# Shaping a minibinder against a bacterial integrase domain-containing protein

The binder covered a patch of helices and loops on a bacterial integrase domain-containing protein. Alanines and leucines gave the middle of this patch a nonpolar character, while prolines and polar or acidic side chains lay around its rim.

The target sequence, possibly a single domain of the protein: AKIEEIAQTDAHVAIQLKLEAAFGLRAKESWRLRPARDLLPSGYLHVQDGTKGGRPRQVLIEFNWQYDLLAEAAELAACTNPERGSLIPATYTQVQWRRRFYTVLEKHAVTKRGDGVTAHGLRHQFLQQMYQRLTGEQAAIKG

The starting design, an 83-residue minibinder: MLLEYKLEKMEKIADELEAIMRGPATPRTIAEARALRIRLIYLISFLRQYAGEEDRPRVEAAEEVAREIKAWLNREEARRRAQ

Computed backbone of the complex, before any changes:
Amino acid sequence: AKIEEIAQTDAHVAIQLKLEAAFGLRAKESWRLRPARDLLPSGYLHVQDGTKGGRPRQVLIEFNWQYDLLAEAAELAACTNPERGSLIPATYTQVQWRRRFYTVLEKHAVTKRGDGVTAHGLRHQFLQQMYQRLTGEQAAIKG
Amino acid sequence: MLLEYKLEKMEKIADELEAIMRGPATPRTIAEARALRIRLIYLISFLRQYAGEEDRPRVEAAEEVAREIKAWLNREEARRRAQ
């Protein structure tokens, strides 16, 4: 599937897209999330970095696969940005990461125009489809 | 110095997780275990890269706890679904 192809190009971009789909994060929020810090003992994800207007919010974590994703994200953050623990590799500024992130999306036609839908709309459609597939895969496995 | 601090924090979290596994499984302790597990995974991943050979047994002990708490969480999830 397309997300696996994206992961072969850039593991951070793939995880960030999964986090956007899983928790309704904005792109900047998915880049700046610090999984080890931001998962609260209450069972909520505290979304505070990169938010619109600087307003934090808490997102309920409902499914095991969402926790598995956060664990994967924490491992990656520990490898590439161990001091901060966020999902931007330590060798990138945020400006540089924004360019990299959208370059990868364009390469894999996530944001490529082809039918009059805006780049923003194409990303939303991709994320909605990914969420449905992830939720459906969990339901199929329970059996 | 910073490295020893992270090793001690890792071990403290591992101890907390073992204590949770010995006690009753409630929605509160399950949520606590999930958050602590992710913090433990982060510290283990960091320390695998930076800890010296002399600290490897401490990291390995924490890895065992991370596997045990995952199994415990999976069993508690299965029990909850069976109800």

Nothing was tested at the bench, so all structures and outcomes here are computed predictions. A script chose the edits and applied them to the best design so far, called the incumbent. In the starting design, the binder's second helix made most of the contacts.

## The second helix and its flanks

The first mutant combined R34T and E77D. Binder R34, on the second helix, had hydrogen-bonded to target N64 and rested against Y67, while binder E77, on the third helix, had no steady partner. Predicted binding weakened greatly relative to the incumbent, and no reliable bound arrangement emerged. Threonine was probably too short to replace arginine's contacts, although the two edits were not tested separately.

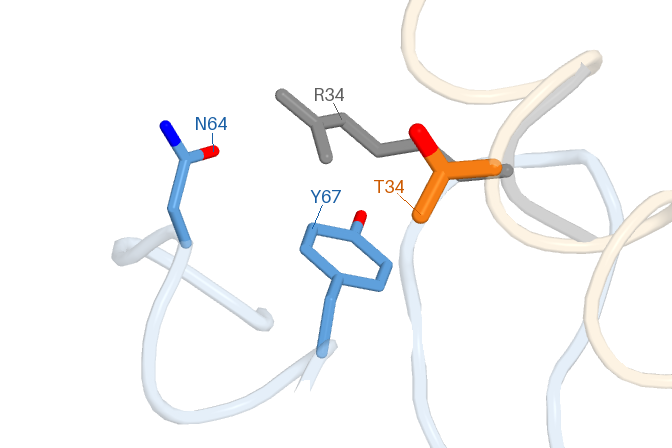
R34T beside target N64 and Y67, with the old side chain in gray, the new one in orange and target residues in blue. Dashes in these pictures mark polar contacts in a single prediction; some don't hold up in repeat predictions, and the text doesn't count them.

The next mutant carried I38S and I41K, both on the second helix. Binder I38 had nestled among target L39, L70 and A71, and binder I41 had leaned on target E75. The computed call was far worse, and the binder could not be placed with confidence. Serine likely left the nonpolar patch poorly covered, a loss that any attraction between the lysine and target E75 did not repay.

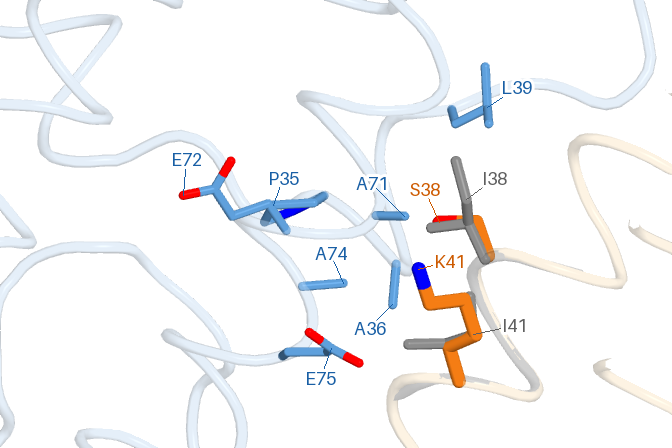
I38S and I41K laid onto the earlier design's pose, with target P35, A36, L39, A71, E72, A74 and E75.

R81Q changed a third-helix arginine that had no steady contact with the target. With this edit, the binder was predicted to grip about as well as before, so the incumbent stayed. The glutamine only grazed target K142, apparently too slight a contact to matter.

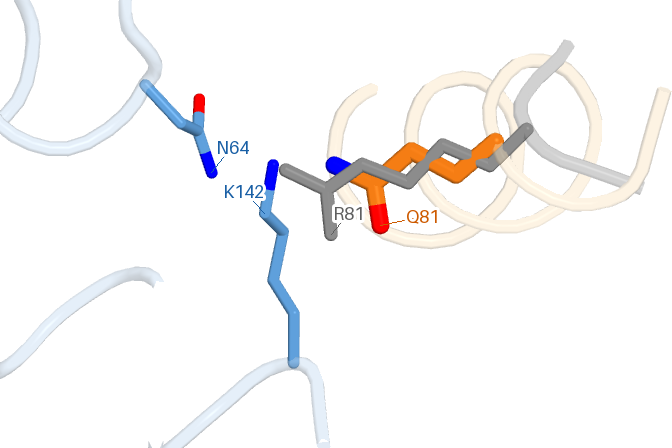
R81Q with target N64 and K142.

I38W and Y42D altered the middle of the second helix. Binder I38 had touched target L39, L70 and A71. Binder Y42 had covered target A36, A74, A77, A78 and G85 and hydrogen-bonded to the backbone of P82. Modelled binding fell far below the incumbent's, with no trustworthy pose. Tryptophan may have been too bulky, and aspartate would have put a charge, costly to strip of water, against alanines. Either could have been enough.

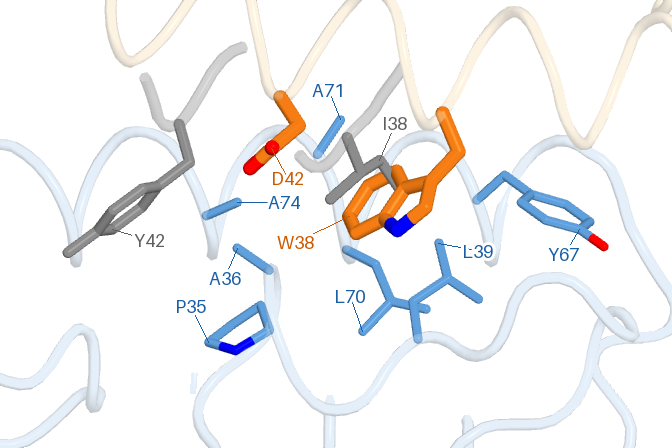
I38W and Y42D with target P35, A36, L39, Y67, L70, A71 and A74.

Another second-helix mutant paired R39I with Y50V. Binder R39 had lain against target A36 and hydrogen-bonded to the backbones of A36 and L39, while binder Y50 had touched target P82. The prediction came out far worse. Isoleucine scarcely reached target A36, valine had no steady contact, and binder Y42 lost target A77. Shorter side chains seem to have loosened both contacts, and isoleucine's could offer no hydrogen bonds.

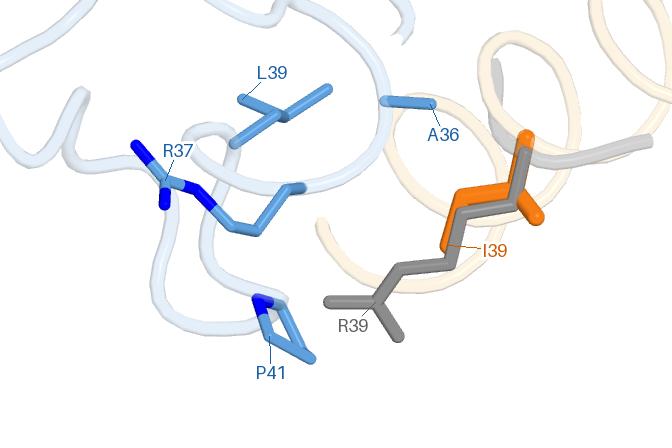
R39I with target A36, R37, L39 and P41.

I41W and Y42I replaced the binder isoleucine lying on target E75 and the tyrosine covering the target's alanine cluster. With these edits, the binder was expected to grip far less well. Its placement was uncertain, so no new contacts could be read. A branched isoleucine plausibly could not cover the area of a flat ring, though the added tryptophan may also have interfered.

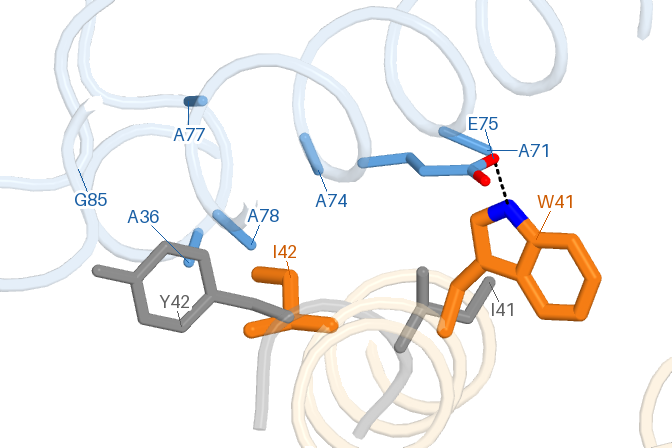
Y42I and I41W with target A36, A71, A74, E75, A77, A78 and G85.

I41H came together with Q49M. Binder I41 had touched target E75, and binder Q49, further along the helix, had hydrogen-bonded to the backbone of target A78 and touched C79. Predicted binding weakened sharply relative to the incumbent.

Yet histidine met target A71 and E75, hydrogen-bonding to the latter, and methionine kept the C79 contact. Binder R37 gained a salt bridge to target D68, and binder S45 and E77 gained hydrogen bonds to the target's E75 backbone and N64, respectively. Losing the Q49 hydrogen bond and the contact of binder A35 with target L39 may have mattered, but the contacts did not readily explain so large a drop.

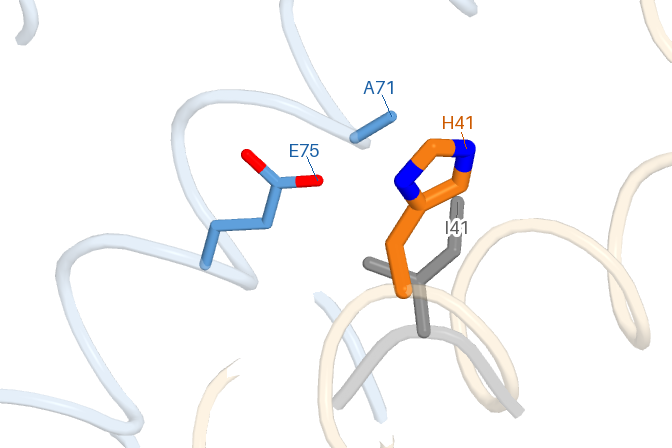
I41H with target A71 and E75.

## The first helix

L2R replaced a leucine near the binder's N-terminus that had no steady target contact. The computed call was better, and this mutant became the incumbent, carrying L2R forward. Arginine found no steady partner either, so the contacts did not explain the gain. An effect on the binder's own surface or overall charge was one possibility.

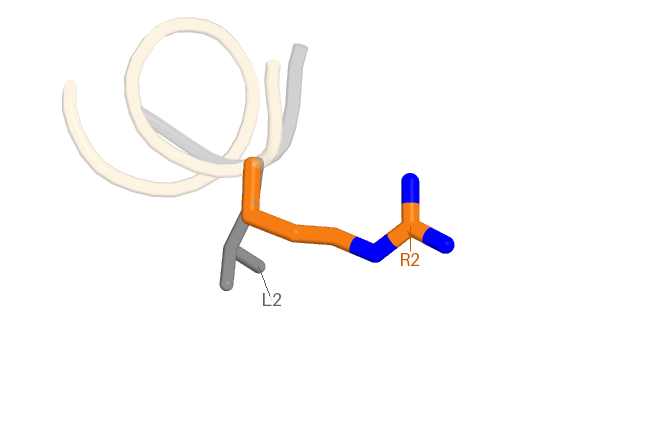
L2R, with no target residue near enough to be drawn.

## The rim from target P41 to D68

R28L and R34E lay early in the second helix. Binder R28 had brushed target P41, and binder R34 had engaged target N64 and Y67. With this pair, the binder was predicted to hold the target far more weakly, and no dependable complex emerged. Glutamate shortened binder position 34 and reversed its charge near the acidic target D68, a plausible cause, although R28L may have contributed.

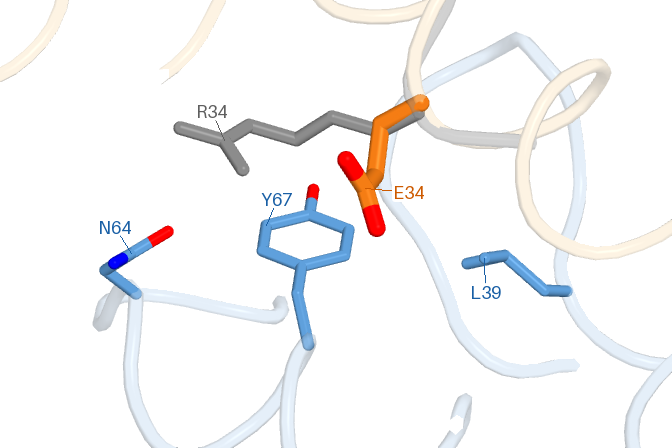
R34E laid onto the earlier design's pose, with target L39, N64 and Y67.

The following mutant combined A31M and R34I. Binder A31 had lightly touched the target loop of P41, S42 and G43, one helical turn from where binder R34 met target N64 and Y67. Computed binding was much weaker than the incumbent's, and the pose was unresolved. Every replacement of R34 had now accompanied a large loss, suggesting a need for its reach and hydrogen bonding, though each came with a second edit.

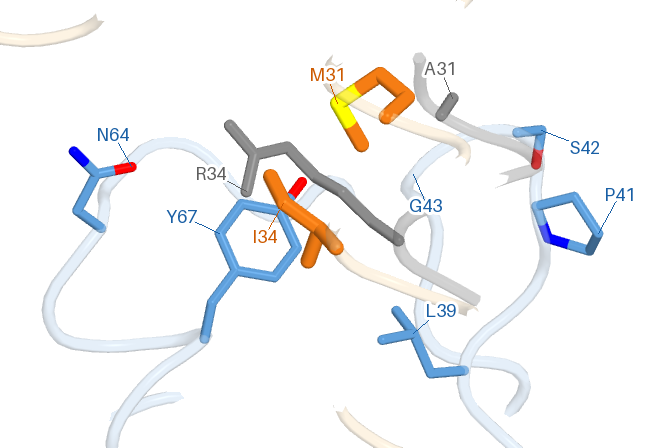
A31M and R34I with target L39, P41, S42, G43, N64 and Y67.

A31Y alone enlarged the binder alanine that skimmed target P41, S42 and G43. The predicted call was no real difference, and the edit was not kept. Tyrosine settled against target S42 and G43, while binder A35 lost its contact with target L39. There was apparently room for a ring, but the gain and loss may have cancelled.

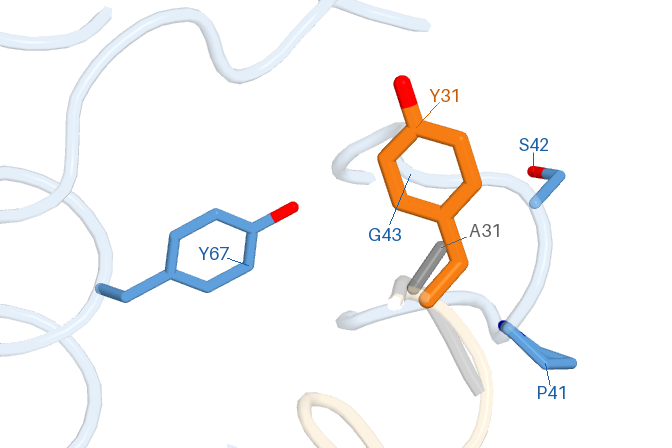
A31Y with target P41, S42, G43 and Y67.

K70R exchanged a third-helix lysine that had formed a salt bridge with target D68. With arginine there, the binder was modelled to grip worse, so lysine stayed. The salt bridge persisted, and binder E77 even gained a hydrogen bond to target N64, leaving the decline unexplained by contacts. Keeping the same charge did not guarantee the same result.

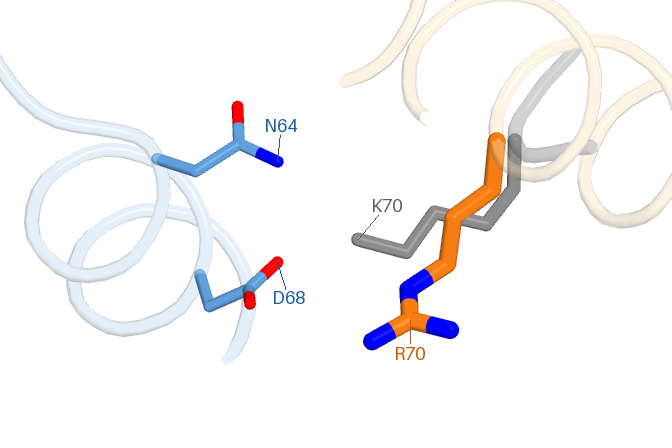
K70R with target N64 and D68.

## The alanine cluster and neighbouring loops

Y42F and S45A each removed a hydroxyl from the second helix. Binder Y42 had covered the target's alanine cluster and hydrogen-bonded to its P82 backbone, while binder S45 had only grazed target E75 and A78. Predicted binding improved relative to the incumbent, and both edits were carried forward.

Phenylalanine kept target A36, A74, A77, A78 and G85 and now lay against P82. The new alanine touched target E75, while binder Y50 lost its contact with target P82. A partly buried hydroxyl can cost more in lost hydration than it returns in bonding, which may explain the result, but neither edit could be credited alone.

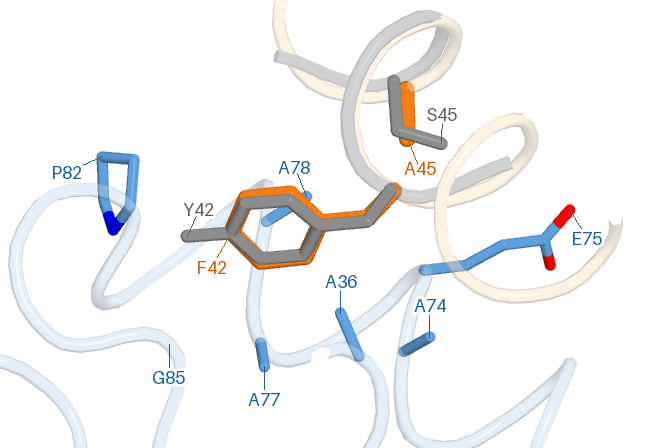
Y42F and S45A with target A36, A74, E75, A77, A78, P82 and G85.

E32R reversed the charge of a second-helix residue that had just reached target P41. The computed call was essentially no difference, and the incumbent remained. Arginine made the same glancing contact, while binder A35 lost a contact with target P41. Charge seemed to matter little at this peripheral position.

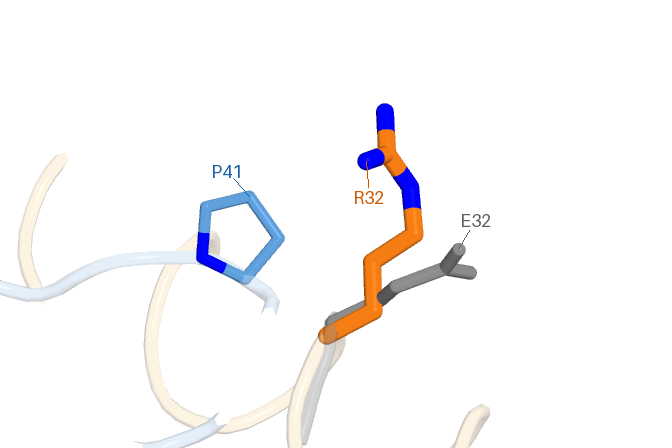
E32R with target P41.

A31N and N74D edited the second and third helices. Binder A31 had skimmed target P41, S42 and G43, and binder N74 had hydrogen-bonded to target N64. With both edits, the binder was predicted to grip better, and it became the incumbent. Binder N31 fitted against target S42 and G43 and hydrogen-bonded to the S42 backbone, whereas binder D74 only brushed target N64. The new bond to the loop was a plausible source of the gain, although N74D might have shared in it.

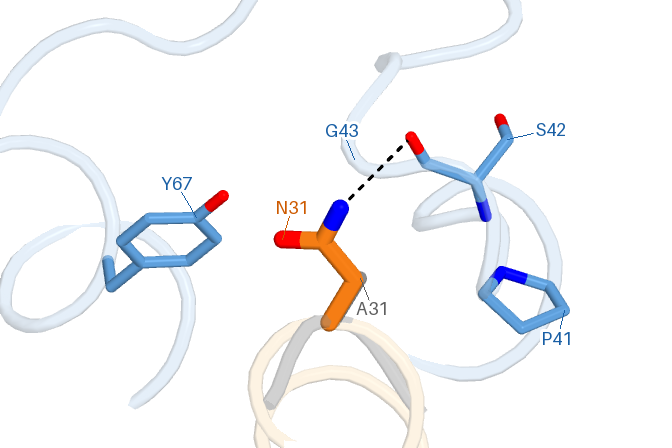
A31N with target P41, S42, G43 and Y67.

A35E and F46N made two second-helix positions polar. Binder A35 had sat against target L39 and P41, and binder F46 against target P82. Expected binding weakened greatly relative to the incumbent, and no convincing pose was found. Glutamate probably crowded a tight nonpolar contact, while asparagine removed an aromatic face suited to proline. Their separate effects remained unknown.

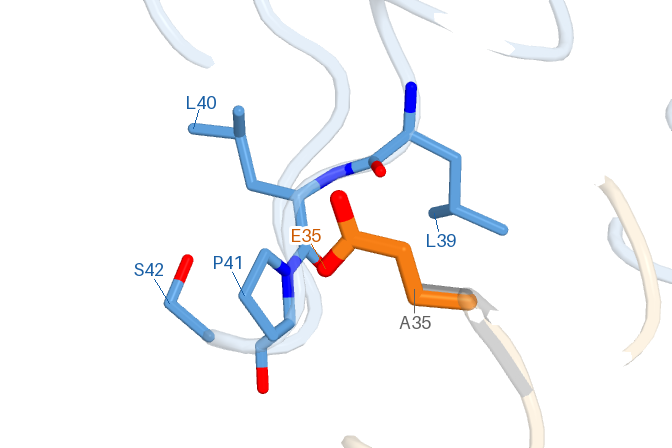
A35E laid onto the earlier design's pose, with target L39, L40, P41 and S42.

N31I replaced the binder asparagine that had touched target S42 and G43 and bonded to the S42 backbone. The prediction was worse, so asparagine was retained. Isoleucine touched only target S42, without a hydrogen bond. Binder A35 lost target P41 and binder I38 lost target P35, although binder Y50 regained target P82. Together with the neutral A31Y result, this suggested that the loop rewarded a well-placed hydrogen bond more than bulk.

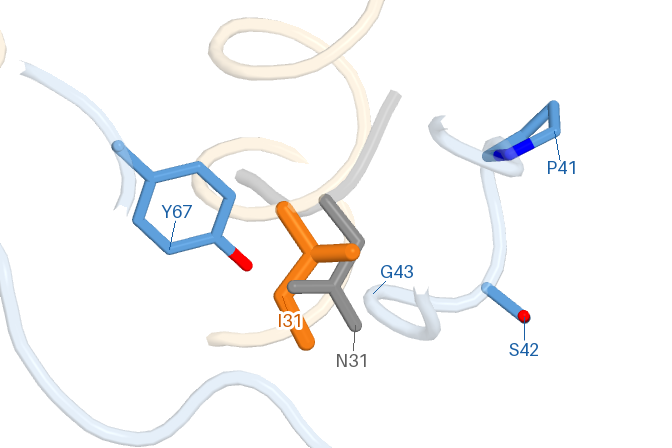
N31I with target P41, S42, G43 and Y67.

F42W was paired with R81D. Binder F42 had covered the target's alanine cluster, P82 and G85, and binder R81 by now lay against the like-charged target K142. With these edits, the binder's computed grip was far worse. Tryptophan kept target A36, A74, A78 and P82 but lost A77 and G85, and binder I38 lost target P35. Binder D81 formed a salt bridge with target K142, and binder D74 gained a hydrogen bond to target N64. A poorer fit of the larger ring probably outweighed those gains, though the edits were not separated.

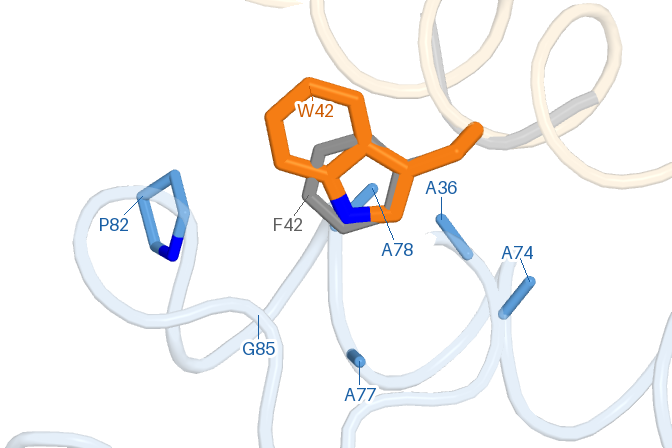
F42W with target A36, A74, A77, A78, P82 and G85.

## The whole interface

The best design overall carried L2R, A31N, Y42F, S45A and N74D. It was predicted to bind far better than the starting design, and its interface was modelled with confidence.

Its sequence: MRLEYKLEKMEKIADELEAIMRGPATPRTINEARALRIRLIFLIAFLRQYAGEEDRPRVEAAEEVAREIKAWLDREEARRRAQ

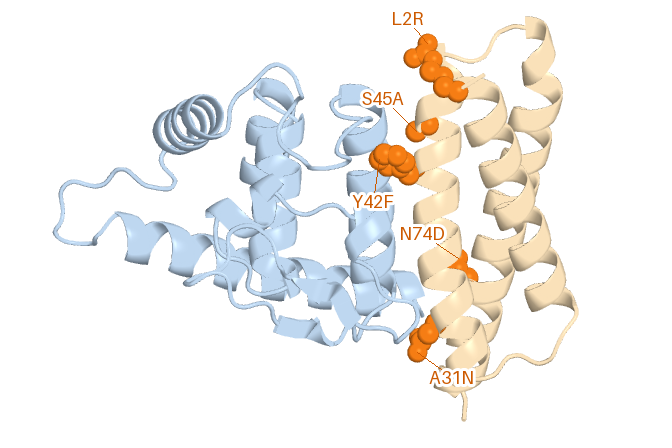
The final complex, with the target in pale blue, the binder in pale orange and side chains that differ from the start as orange spheres.

The predictions favored a second helix with a closely fitted nonpolar face. Binder I38 lay on target P35, L39, L70 and A71, and binder F42 spread across the alanine cluster. Small alanines at binder positions 35 and 45, I41 against target E75, and F46 against target P82 completed that face.

Around it, they favored polar side chains of suitable reach: binder N31 for the target's S42 backbone, binder R34 for target N64 and Y67, and binder Q49 for the target's A78 backbone. Binder K70 and R48 formed salt bridges with target D68 and E75, respectively, although R48 was never varied. Binder R39 remained against target A36, without its original hydrogen bonds. Away from the interface, arginine was preferred to leucine at binder position 2.

The predictions disfavored isoleucine at binder position 31 and arginine at 70. Less certainly, because the evidence came from paired edits, they argued against shortening binder R34 or R39, placing polar or charged groups on the nonpolar face, and enlarging positions 38, 41 or 42 to tryptophan.